# Substitutions in an antibody Fv directed against a MADF domain-containing protein

The target was a MADF domain-containing protein from Ecdysozoa.

Target sequence: MEEMQQHNMSWIEVQFLKKAVDILCQCRQTLMCTYVFAYYLKKNNQSLIFEENQKDLETATETLSEYLERDITSENLADIKQKVQDKYRYCEKRRKALLDHVHEGYEKDWWEYTIN

Starting Fv, numbered sequentially along each chain: VH: EVQLQQSGPELVKPGASVKISCKASGYTFDYYRMNWVKQSPEKSLEWIGEMRPIRGKITYNQNFKAKATLTVDQSSSTAYMQLKSLTSEDSAVYYCARNDPDSPSAAGFEMDVWGTGTTVTVSS VL: DIQMTQSPASLSASVGATVTITCRTSENVNNILAWYQQRQGKSPQLLVYAASNLADGVPSRFSGSGSGTQYSLKINSLQSEDVARYYCQHRTVNKRTFGGGTQLEIK

In silico complex, binder last:
């Protein structure tokens, strides 16, 4: 009884970490692809705003990574869980916004490329 | 419901300072940028600056950098703007307004929710 | 700095009419342009973002269009509740700039 309850609560209590790692990985992959994309862009209002949004996501992923490196104890679990969940939800939103920007720019012909 | 409730009207003397509050409710305060906008008596709108609450990053319109100071209190979900060295040209309605980072548009929403407005009157 | 020229400055039209307000920019803003409505004594409300997308809850009689340096807000089937001042606005990385506004009245 106690072992099963203890195991179940432990498993439930750390599921947010698995989600956070998945999101962090997705965001890092997206950032890598978008840096390649942005390397070939001429600067205009759209590309500069895109680079601002890349910086926002990069900063958010660094913060999420830092939270995931902290030692977790029973005393700080609730605080760390809230911070991790808030941050990975924010990362998901910024990742979606970044990808939507690429797509809309294709649809509306906003991107101008260097000759290289 | 998303709301931005601003402090009430201010009647102040030239040379004084005033601090306007903007209390947010109905959303996660830290995720949205908070903007401040001046509306002069001739109904012209001027952007003052934006504050990113979670990081404390502030971007000012250069025309207002010497006039305005933006701060936030994350624990109360309240943004503040202080205006100093007031003159009659500072008499206006001042709005706070948030940007929505979840916009489906590539540029994001501009200012999707506006505060109730705060009238500042500088008596000559 | 990008200059914004909004026209007309004021406009009077009958209920049911179609009206168009324009916003010209001194350089290409790449569709990063919004439209706001401000009714008398009220806060501004977002109507259009990214030049042509209607904000949530905005009636379909409103539409935005344009590209490059010229943008328009169109109101079909004008209603008495549409009496307001309308502003265009663009942004860059570090700045937001509003047009001078257009006051719309009913004849």
């Amino acid at each position: 009884m106690e072992e099963m309850q203890q195991h179940n609560m432990s498993w439930i209590e750390v599921q947010f970490l698995k989600k956070a790692v998945d999101i962090l990985c997705q965001c890092r992959q997206t950032l890598m692809c978008t840096y390649v994309f942005a390397y070939y862009l001429k600067k205009n209002n759209q590309s500069l705003i895109f680079e601002e949004n890349q910086k926002d996501l990069e900063t958010a992923t660094e913060t999420l990574s830092e939270y995931l490196e902290r030692d977790i104890t029973s005393e700080n679990l609730a605080d760390i869980k809230q911070k991790v969940q808030d941050k990975y939800r924010y990362c998901e939103k910024r990742r979606k916004a970044l990808l939507d920007h690429v797509h809309e720019g294709y649809e509306k012909d906003w991107w101008e490329y260097t000759i290289n | 419901e998303v709301q931005l409730q601003q402090s009430g009207p201010e009647l102040v003397k030239p040379g004084a300072s005033v601090k306007i509050s903007c209390k947010a409710s109905g959303y996660t305060f830290d995720y949205y940028r908070m903007n401040w906008v001046k509306q002069s008596p001739e109904k012209s709108l001027e952007w003052i600056g934006e504050m990113r609450p979670i990081r404390g990053k502030i971007t000012y319109n250069q025309n207002f950098k010497a006039k305005a100071t933006l701060t936030v209190d994350q624990s109360s979900s309240t943004a503040y703007m202080q205006l100093k060295s007031l003159t009659s040209e500072d008499s206006a309605v001042y709005y706070c307004a948030r940007n929505d980072p979840d916009s489906p548009s590539a540029a994001g929403f501009e200012m999707d929710v506006w505060g109730t407005g705060t009238t500042v009157t500088v008596s000559s | 700095d990008i200059q914004m020229t909004q026209s007309p400055a004021s406009l009077s039209a009958s209920v049911g009419a179609t009206v168009t307000i324009t916003c010209r920019t001194s350089e290409n803003v790449n569709n990063i342009l919004a439209w706001y409505q401000q009714r008398q004594g009220k806060s501004p409300q977002l109507l259009v973002y990214a030049a042509s997308n209607l904000a949530d809850g905005v009636p379909s009689r409103f539409s935005g269009s344009g590209s490059g340096t010229q943008y328009s807000l169109k109101i079909n089937s004008l209603q008495s509740e549409d009496v307001a001042r309308y502003y265009c606005q663009h942004r860059t990385v570090n700045k937001r700039t509003f047009g001078g506004g257009t006051q719309l009245e009913i004849k």

All structures and binding effects described here were computed rather than measured.

1. Under heavy-chain Ser105Gly, predicted affinity for the target rose. Serine in this CDR-H3 position had only grazed target Glu104, whereas glycine formed a backbone hydrogen bond to target Asn53, perhaps because the loop could bend more freely. Heavy-chain Pro101 also gained packing against target Tyr90, although heavy-chain Arg52 lost its salt bridge to target Asp56. This variant became the parent sequence.

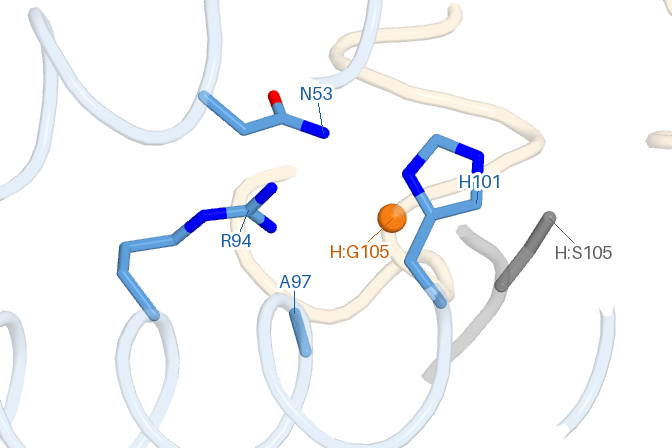
Heavy-chain Ser105Gly near target Asn53, Arg94, Ala97 and His101, with the old side chain in gray, the new in orange and target residues in blue. These views use one predicted model apiece and draw its polar contacts as dashes; some don't hold up in repeat predictions, and the text doesn't count them.

2. With light-chain Ile32Phe present, the modelled hold on the target loosened. Both CDR-L1 side chains packed against target Asn45, Gln46 and Ile49, so the local contacts did not explain the result. Elsewhere, heavy-chain Arg52 regained its salt bridge, but heavy-chain Tyr31, Pro101 and Phe109 lost packing against target Lys87, Tyr90 and Asp56, respectively. The parent sequence was retained.

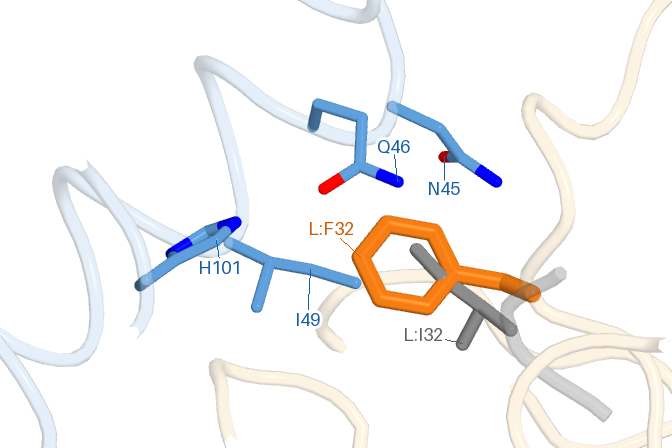
Light-chain Ile32Phe beside target Asn45, Gln46 and Ile49.

3. For heavy-chain Arg55Glu/light-chain Arg91His, the predicted outcome was a loss of affinity, and no reliable pose emerged. In the parent sequence, heavy-chain Arg55 had bonded to target Thr63 and Glu66, while light-chain Arg91 had made a salt bridge to target Glu52 and a backbone hydrogen bond to target Asn45. Removing positive charge opposite an acidic surface was a plausible cause, though the substitutions could not be judged separately. Neither was kept.

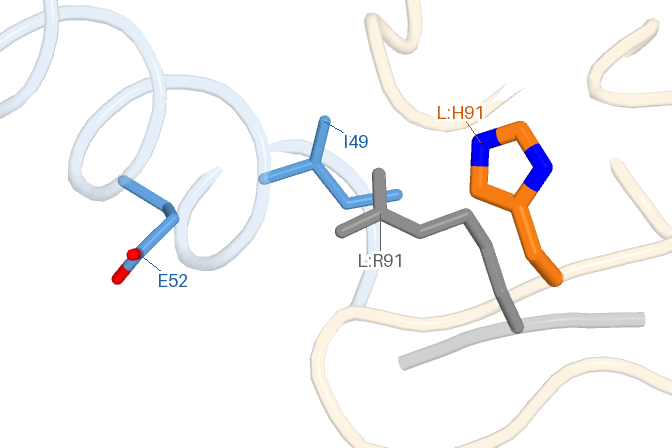
Light-chain Arg91His with target Ile49 and Glu52.

4. Bearing heavy-chain Gly105Arg/Phe109Tyr, the binder was predicted to bind less strongly. Tyr109 added hydrogen bonds to target Asn53, Asp56 and Arg94, where phenylalanine had only packed. Arg105, however, lost glycine's backbone bond to target Asn53 and found no stable partner, and heavy-chain Ala106 left target Trp110. The bulky arginine may have disturbed the loop, but it was not tested alone. The pair was discarded.

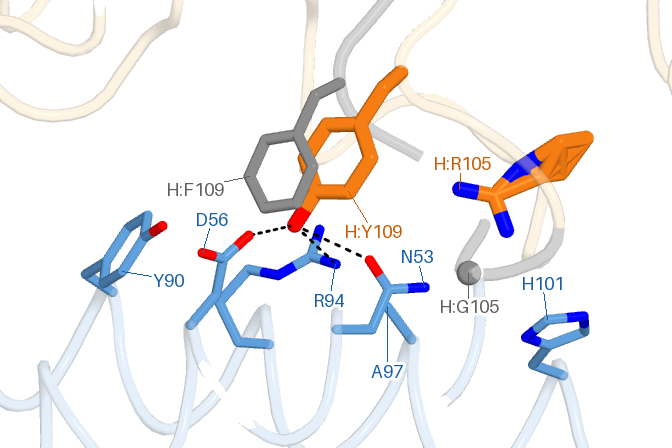
Heavy-chain Gly105Arg/Phe109Tyr among target Asn53, Asp56, Tyr90 and Arg94.

5. Under heavy-chain Pro101Ser, computed affinity fell. Serine preserved the backbone hydrogen bond to target Arg94 but not the packing against target Tyr90, and heavy-chain Ala106 again lost target Trp110. The proline ring probably supplied both a nonpolar surface and a restraint on CDR-H3, and it was retained.

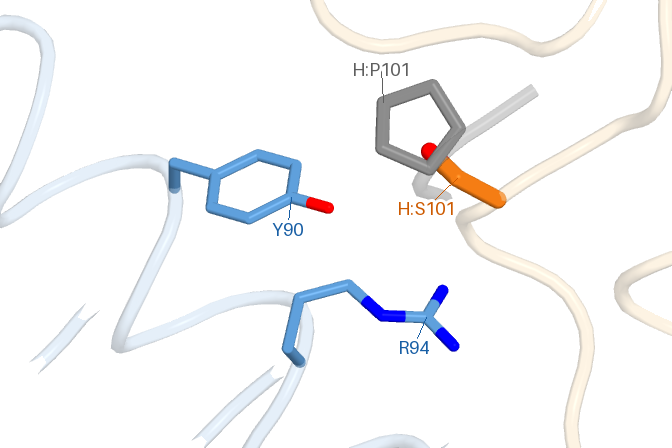
Heavy-chain Pro101Ser next to target Tyr90 and Arg94.

6. When heavy-chain Thr28Val/Tyr31Phe/Asp100Glu/Ala106Val was introduced, the predicted hold weakened and the pose shifted. Position 28 remained marginal to the interface. Phe31 kept target Tyr90 but exchanged target Asp86 and Lys87 for Arg89, and the longer Glu100 reached a salt bridge with target Lys93. Against this, Val106 lost target Trp110 and heavy-chain Arg33 lost its salt bridge to target Glu52. No single substitution could be blamed, and none was adopted.

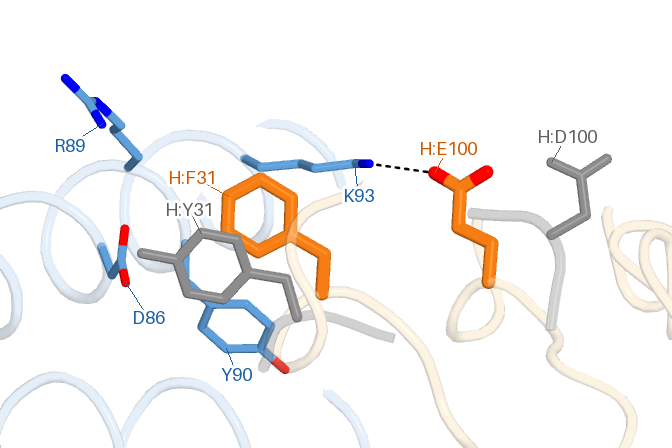
Heavy-chain Tyr31Phe/Asp100Glu with target Asp86, Arg89, Tyr90 and Lys93, the old binder superposed on the new pose.

7. Light-chain Val93Met gave a large predicted loss of affinity and left the pose uncertain. Valine in CDR-L3 had packed against target Leu48, Ile49 and Glu52. Since methionine is also nonpolar, the result suggested a constraint of shape, with a short, branched side chain fitting this helical surface better than a long, flexible one. Valine stayed.

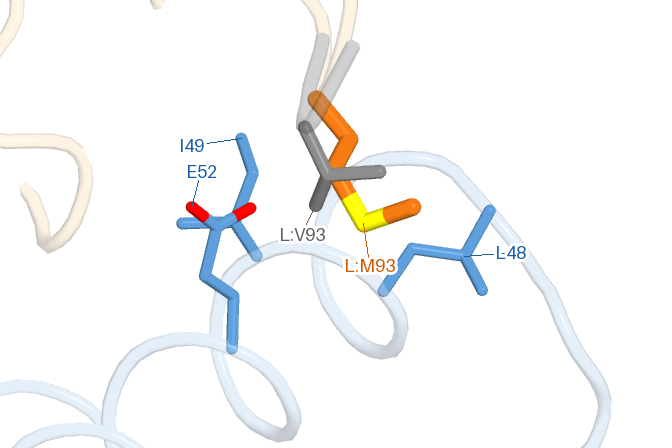
Light-chain Val93Met against target Leu48, Ile49 and Glu52.

8. Carrying heavy-chain Ser103Glu, the binder was expected to bind more weakly. The backbone of Ser103 had hydrogen-bonded to target Arg94, whereas glutamate made no lasting contact despite its complementary charge. Heavy-chain Phe109 also moved from target Asp56 to Asn53, hinting at a rearranged loop. The parent sequence was unchanged.

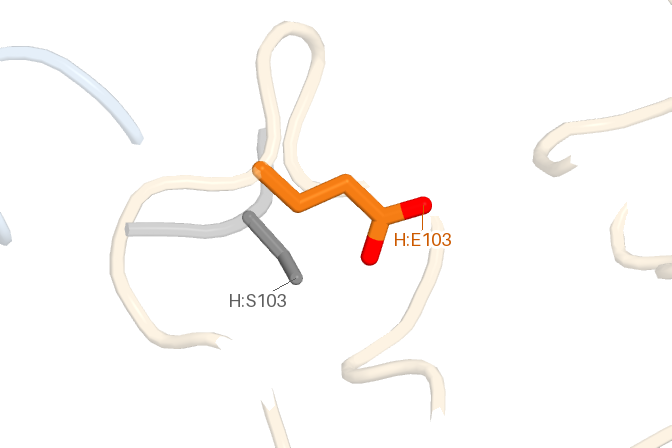
Heavy-chain Ser103Glu, with no target residue near enough to be drawn.

9. Under heavy-chain Pro53Ile/light-chain Ile32Phe, predicted affinity increased. Heavy-chain position 53 had no stable target contact before or after, and light-chain Phe32 packed against the same residues as isoleucine had. Heavy-chain Arg52 regained target Asp56 and the backbone of heavy-chain Ala107 bonded to target Asn53, while heavy-chain Tyr31 and Arg33 lost contacts. Because Ile32Phe alone had been unfavorable in this same parent sequence, Pro53Ile evidently made the difference, perhaps by relaxing CDR-H2, though it may have needed Phe32 to do so. Both were carried forward.

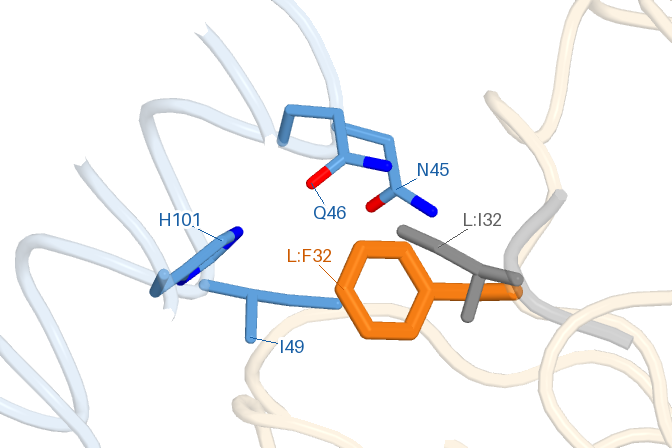
Light-chain Ile32Phe with target Asn45, Gln46, Ile49 and His101.

10. With heavy-chain Tyr31Glu in place, the computed hold slackened. Glutamate still packed against target Tyr90 and added a salt bridge to target Lys93. The pose shifted, however, and heavy-chain Arg55 exchanged target Thr63 and Glu66 for Glu52. The new charge pair apparently did not compensate for the broad aromatic surface of tyrosine, which was kept.

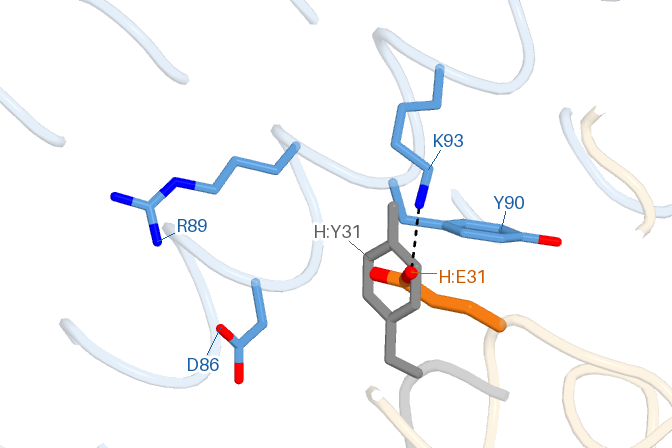
Heavy-chain Tyr31Glu among target Asp86, Arg89, Tyr90 and Lys93.

11. For heavy-chain Ala106Val/Ala107Leu/Gly108Asn/light-chain Phe32Tyr, the prediction was reduced affinity, again in a shifted pose. Val106 still packed against target His101, but Leu107 traded backbone hydrogen bonds to target Asn53 and Arg94 for packing against target Ile49, and Asn108 had no stable partner. Light-chain Tyr32 kept target Asn45 while losing Gln46 and Ile49. The larger residues may together have crowded this region, and all were set aside.

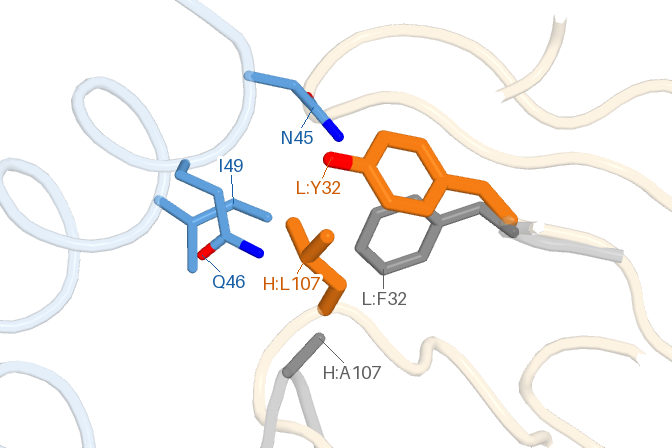
Heavy-chain Ala107Leu/light-chain Phe32Tyr near target Asn45, Gln46 and Ile49, the old binder superposed on the new pose.

12. Bearing heavy-chain Asp102Tyr, the binder was predicted to bind far less strongly, and it could not be placed reliably on the target. Aspartate had packed against target Lys93, on a basic stretch that includes Arg94. A bulky, neutral ring probably suited this site in neither size nor charge, and Asp102 remained.

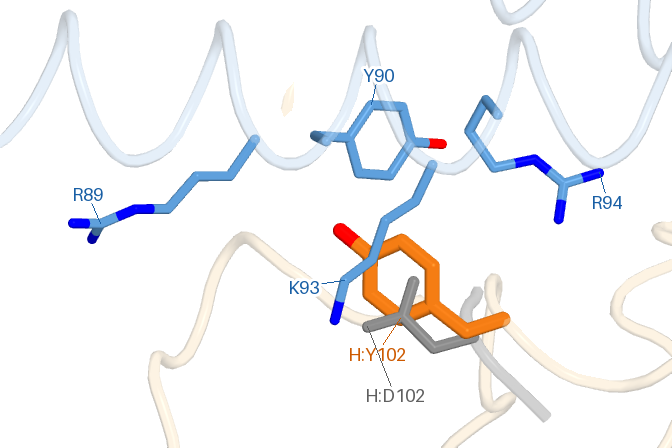
Heavy-chain Asp102Tyr, superposed on the earlier pose, with target Arg89, Tyr90, Lys93 and Arg94.

13. Under heavy-chain Phe109Tyr, modelled affinity improved. Phenylalanine had packed against target Arg94, yet tyrosine made no persistent contact, so any benefit seemed indirect. In the shifted pose, heavy-chain Asp30 exchanged an unfavorable approach to target Asp86 for a salt bridge with target Lys87, and heavy-chain Tyr31 gained packing against target Lys93 and Arg94. The same salt bridge had appeared in variants 10 and 11, so it was not a sufficient explanation. Unlike in variant 4, Tyr109 here had Gly105 and a later parent sequence around it, and it was adopted.

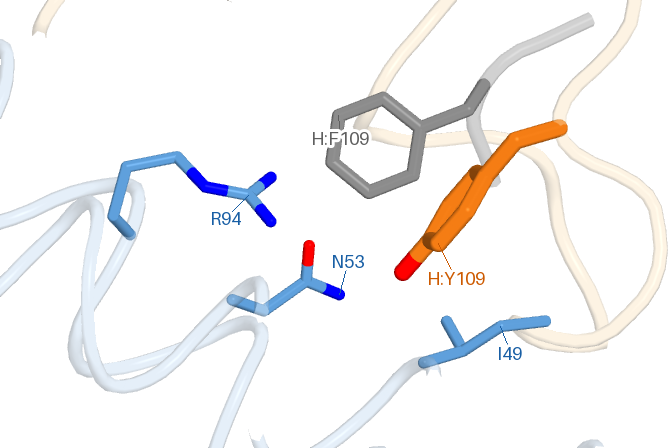
Heavy-chain Phe109Tyr with target Ile49, Asn53 and Arg94, the old binder superposed on the new pose.

14. Once heavy-chain Arg52His/Asp102Glu was introduced, the predicted hold loosened greatly. Arg52 had packed against target Glu52 and Asp56, hydrogen-bonded to Asn53 and formed a salt bridge with Asp56. The shorter, largely neutral histidine kept only a hydrogen bond and packing at Asp56. Glu102 formed a salt bridge to target Lys93, replacing that of aspartate to Arg94. The lost reach and charge of arginine offered a likely explanation, although the extra length at position 102 may also have mattered. Both substitutions were rejected.

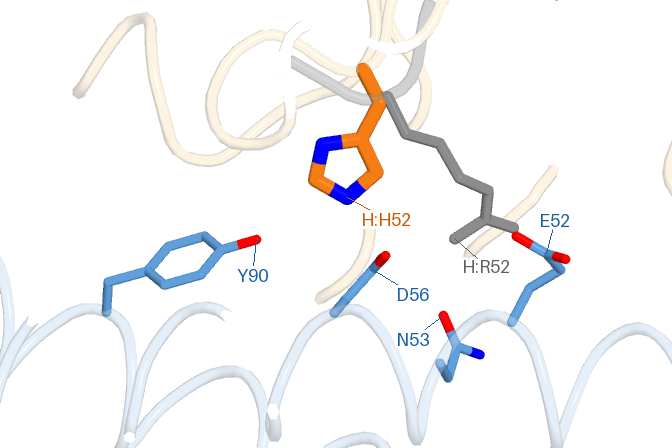
Heavy-chain Arg52His facing target Glu52, Asn53, Asp56 and Tyr90.

15. For heavy-chain Arg33Phe/Asn99Ile/Ala107Pro/light-chain Asn53Arg, the predicted outcome was a gain of affinity. Phe33 gave up bonds to target Asn53 and Asp56 and made only glancing contact, but it removed a positive charge near target Arg94. Position 99 had no stable contact in either form. Pro107 packed against target Trp110, where alanine had merely brushed Gln46. Light-chain Arg53 brought CDR-L2 into a salt bridge with target Glu104, albeit close to the like-charged Lys108. The contributions could not be separated, and all were kept.

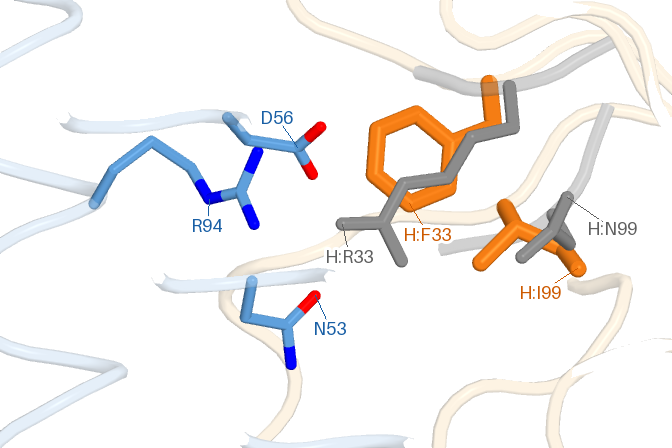
Heavy-chain Arg33Phe/Asn99Ile with target Asn53, Asp56 and Arg94.

Variant 15 was the best design overall, with a confidently modelled interface and far stronger predicted binding than the starting Fv. It carried heavy-chain Arg33Phe/Pro53Ile/Asn99Ile/Ser105Gly/Ala107Pro/Phe109Tyr and light-chain Ile32Phe/Asn53Arg.

Final sequence: VH: EVQLQQSGPELVKPGASVKISCKASGYTFDYYFMNWVKQSPEKSLEWIGEMRIIRGKITYNQNFKAKATLTVDQSSSTAYMQLKSLTSEDSAVYYCARIDPDSPGAPGYEMDVWGTGTTVTVSS VL: DIQMTQSPASLSASVGATVTITCRTSENVNNFLAWYQQRQGKSPQLLVYAASRLADGVPSRFSGSGSGTQYSLKINSLQSEDVARYYCQHRTVNKRTFGGGTQLEIK

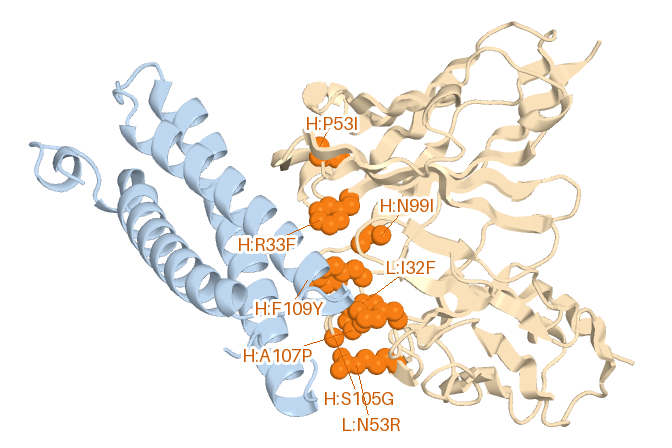
The whole final complex, with the target in pale blue, the binder in pale orange and side chains that differ from the start as orange spheres.

Taken together, the predictions favored a binder matched to distinct patches on the target helices. Acidic target Glu52 and Asp56 were served by long, positive arginines at heavy-chain positions 52 and 55. Target Tyr90, Lys93 and Arg94 suited heavy-chain Tyr31, Ile54, a rigid Pro101 and a short, acidic Asp102. Target Asn45, Gln46, Leu48 and Ile49 were covered by light-chain Arg91, a compact Val93 and Phe32, the last favored only alongside heavy-chain Ile53. At the margin, heavy-chain Ala106 and Pro107 met target His101 and Trp110, and light-chain Arg53 paired with target Glu104, while small residues were preferred at heavy-chain positions 103 and 105. The predictions weighed most heavily against enlarging light-chain Val93 or heavy-chain Asp102, and also disfavored variants that removed arginine from heavy-chain position 52 or 55 or light-chain position 91. An added salt bridge or hydrogen bond did not by itself ensure better predicted binding, particularly when existing packing was lost.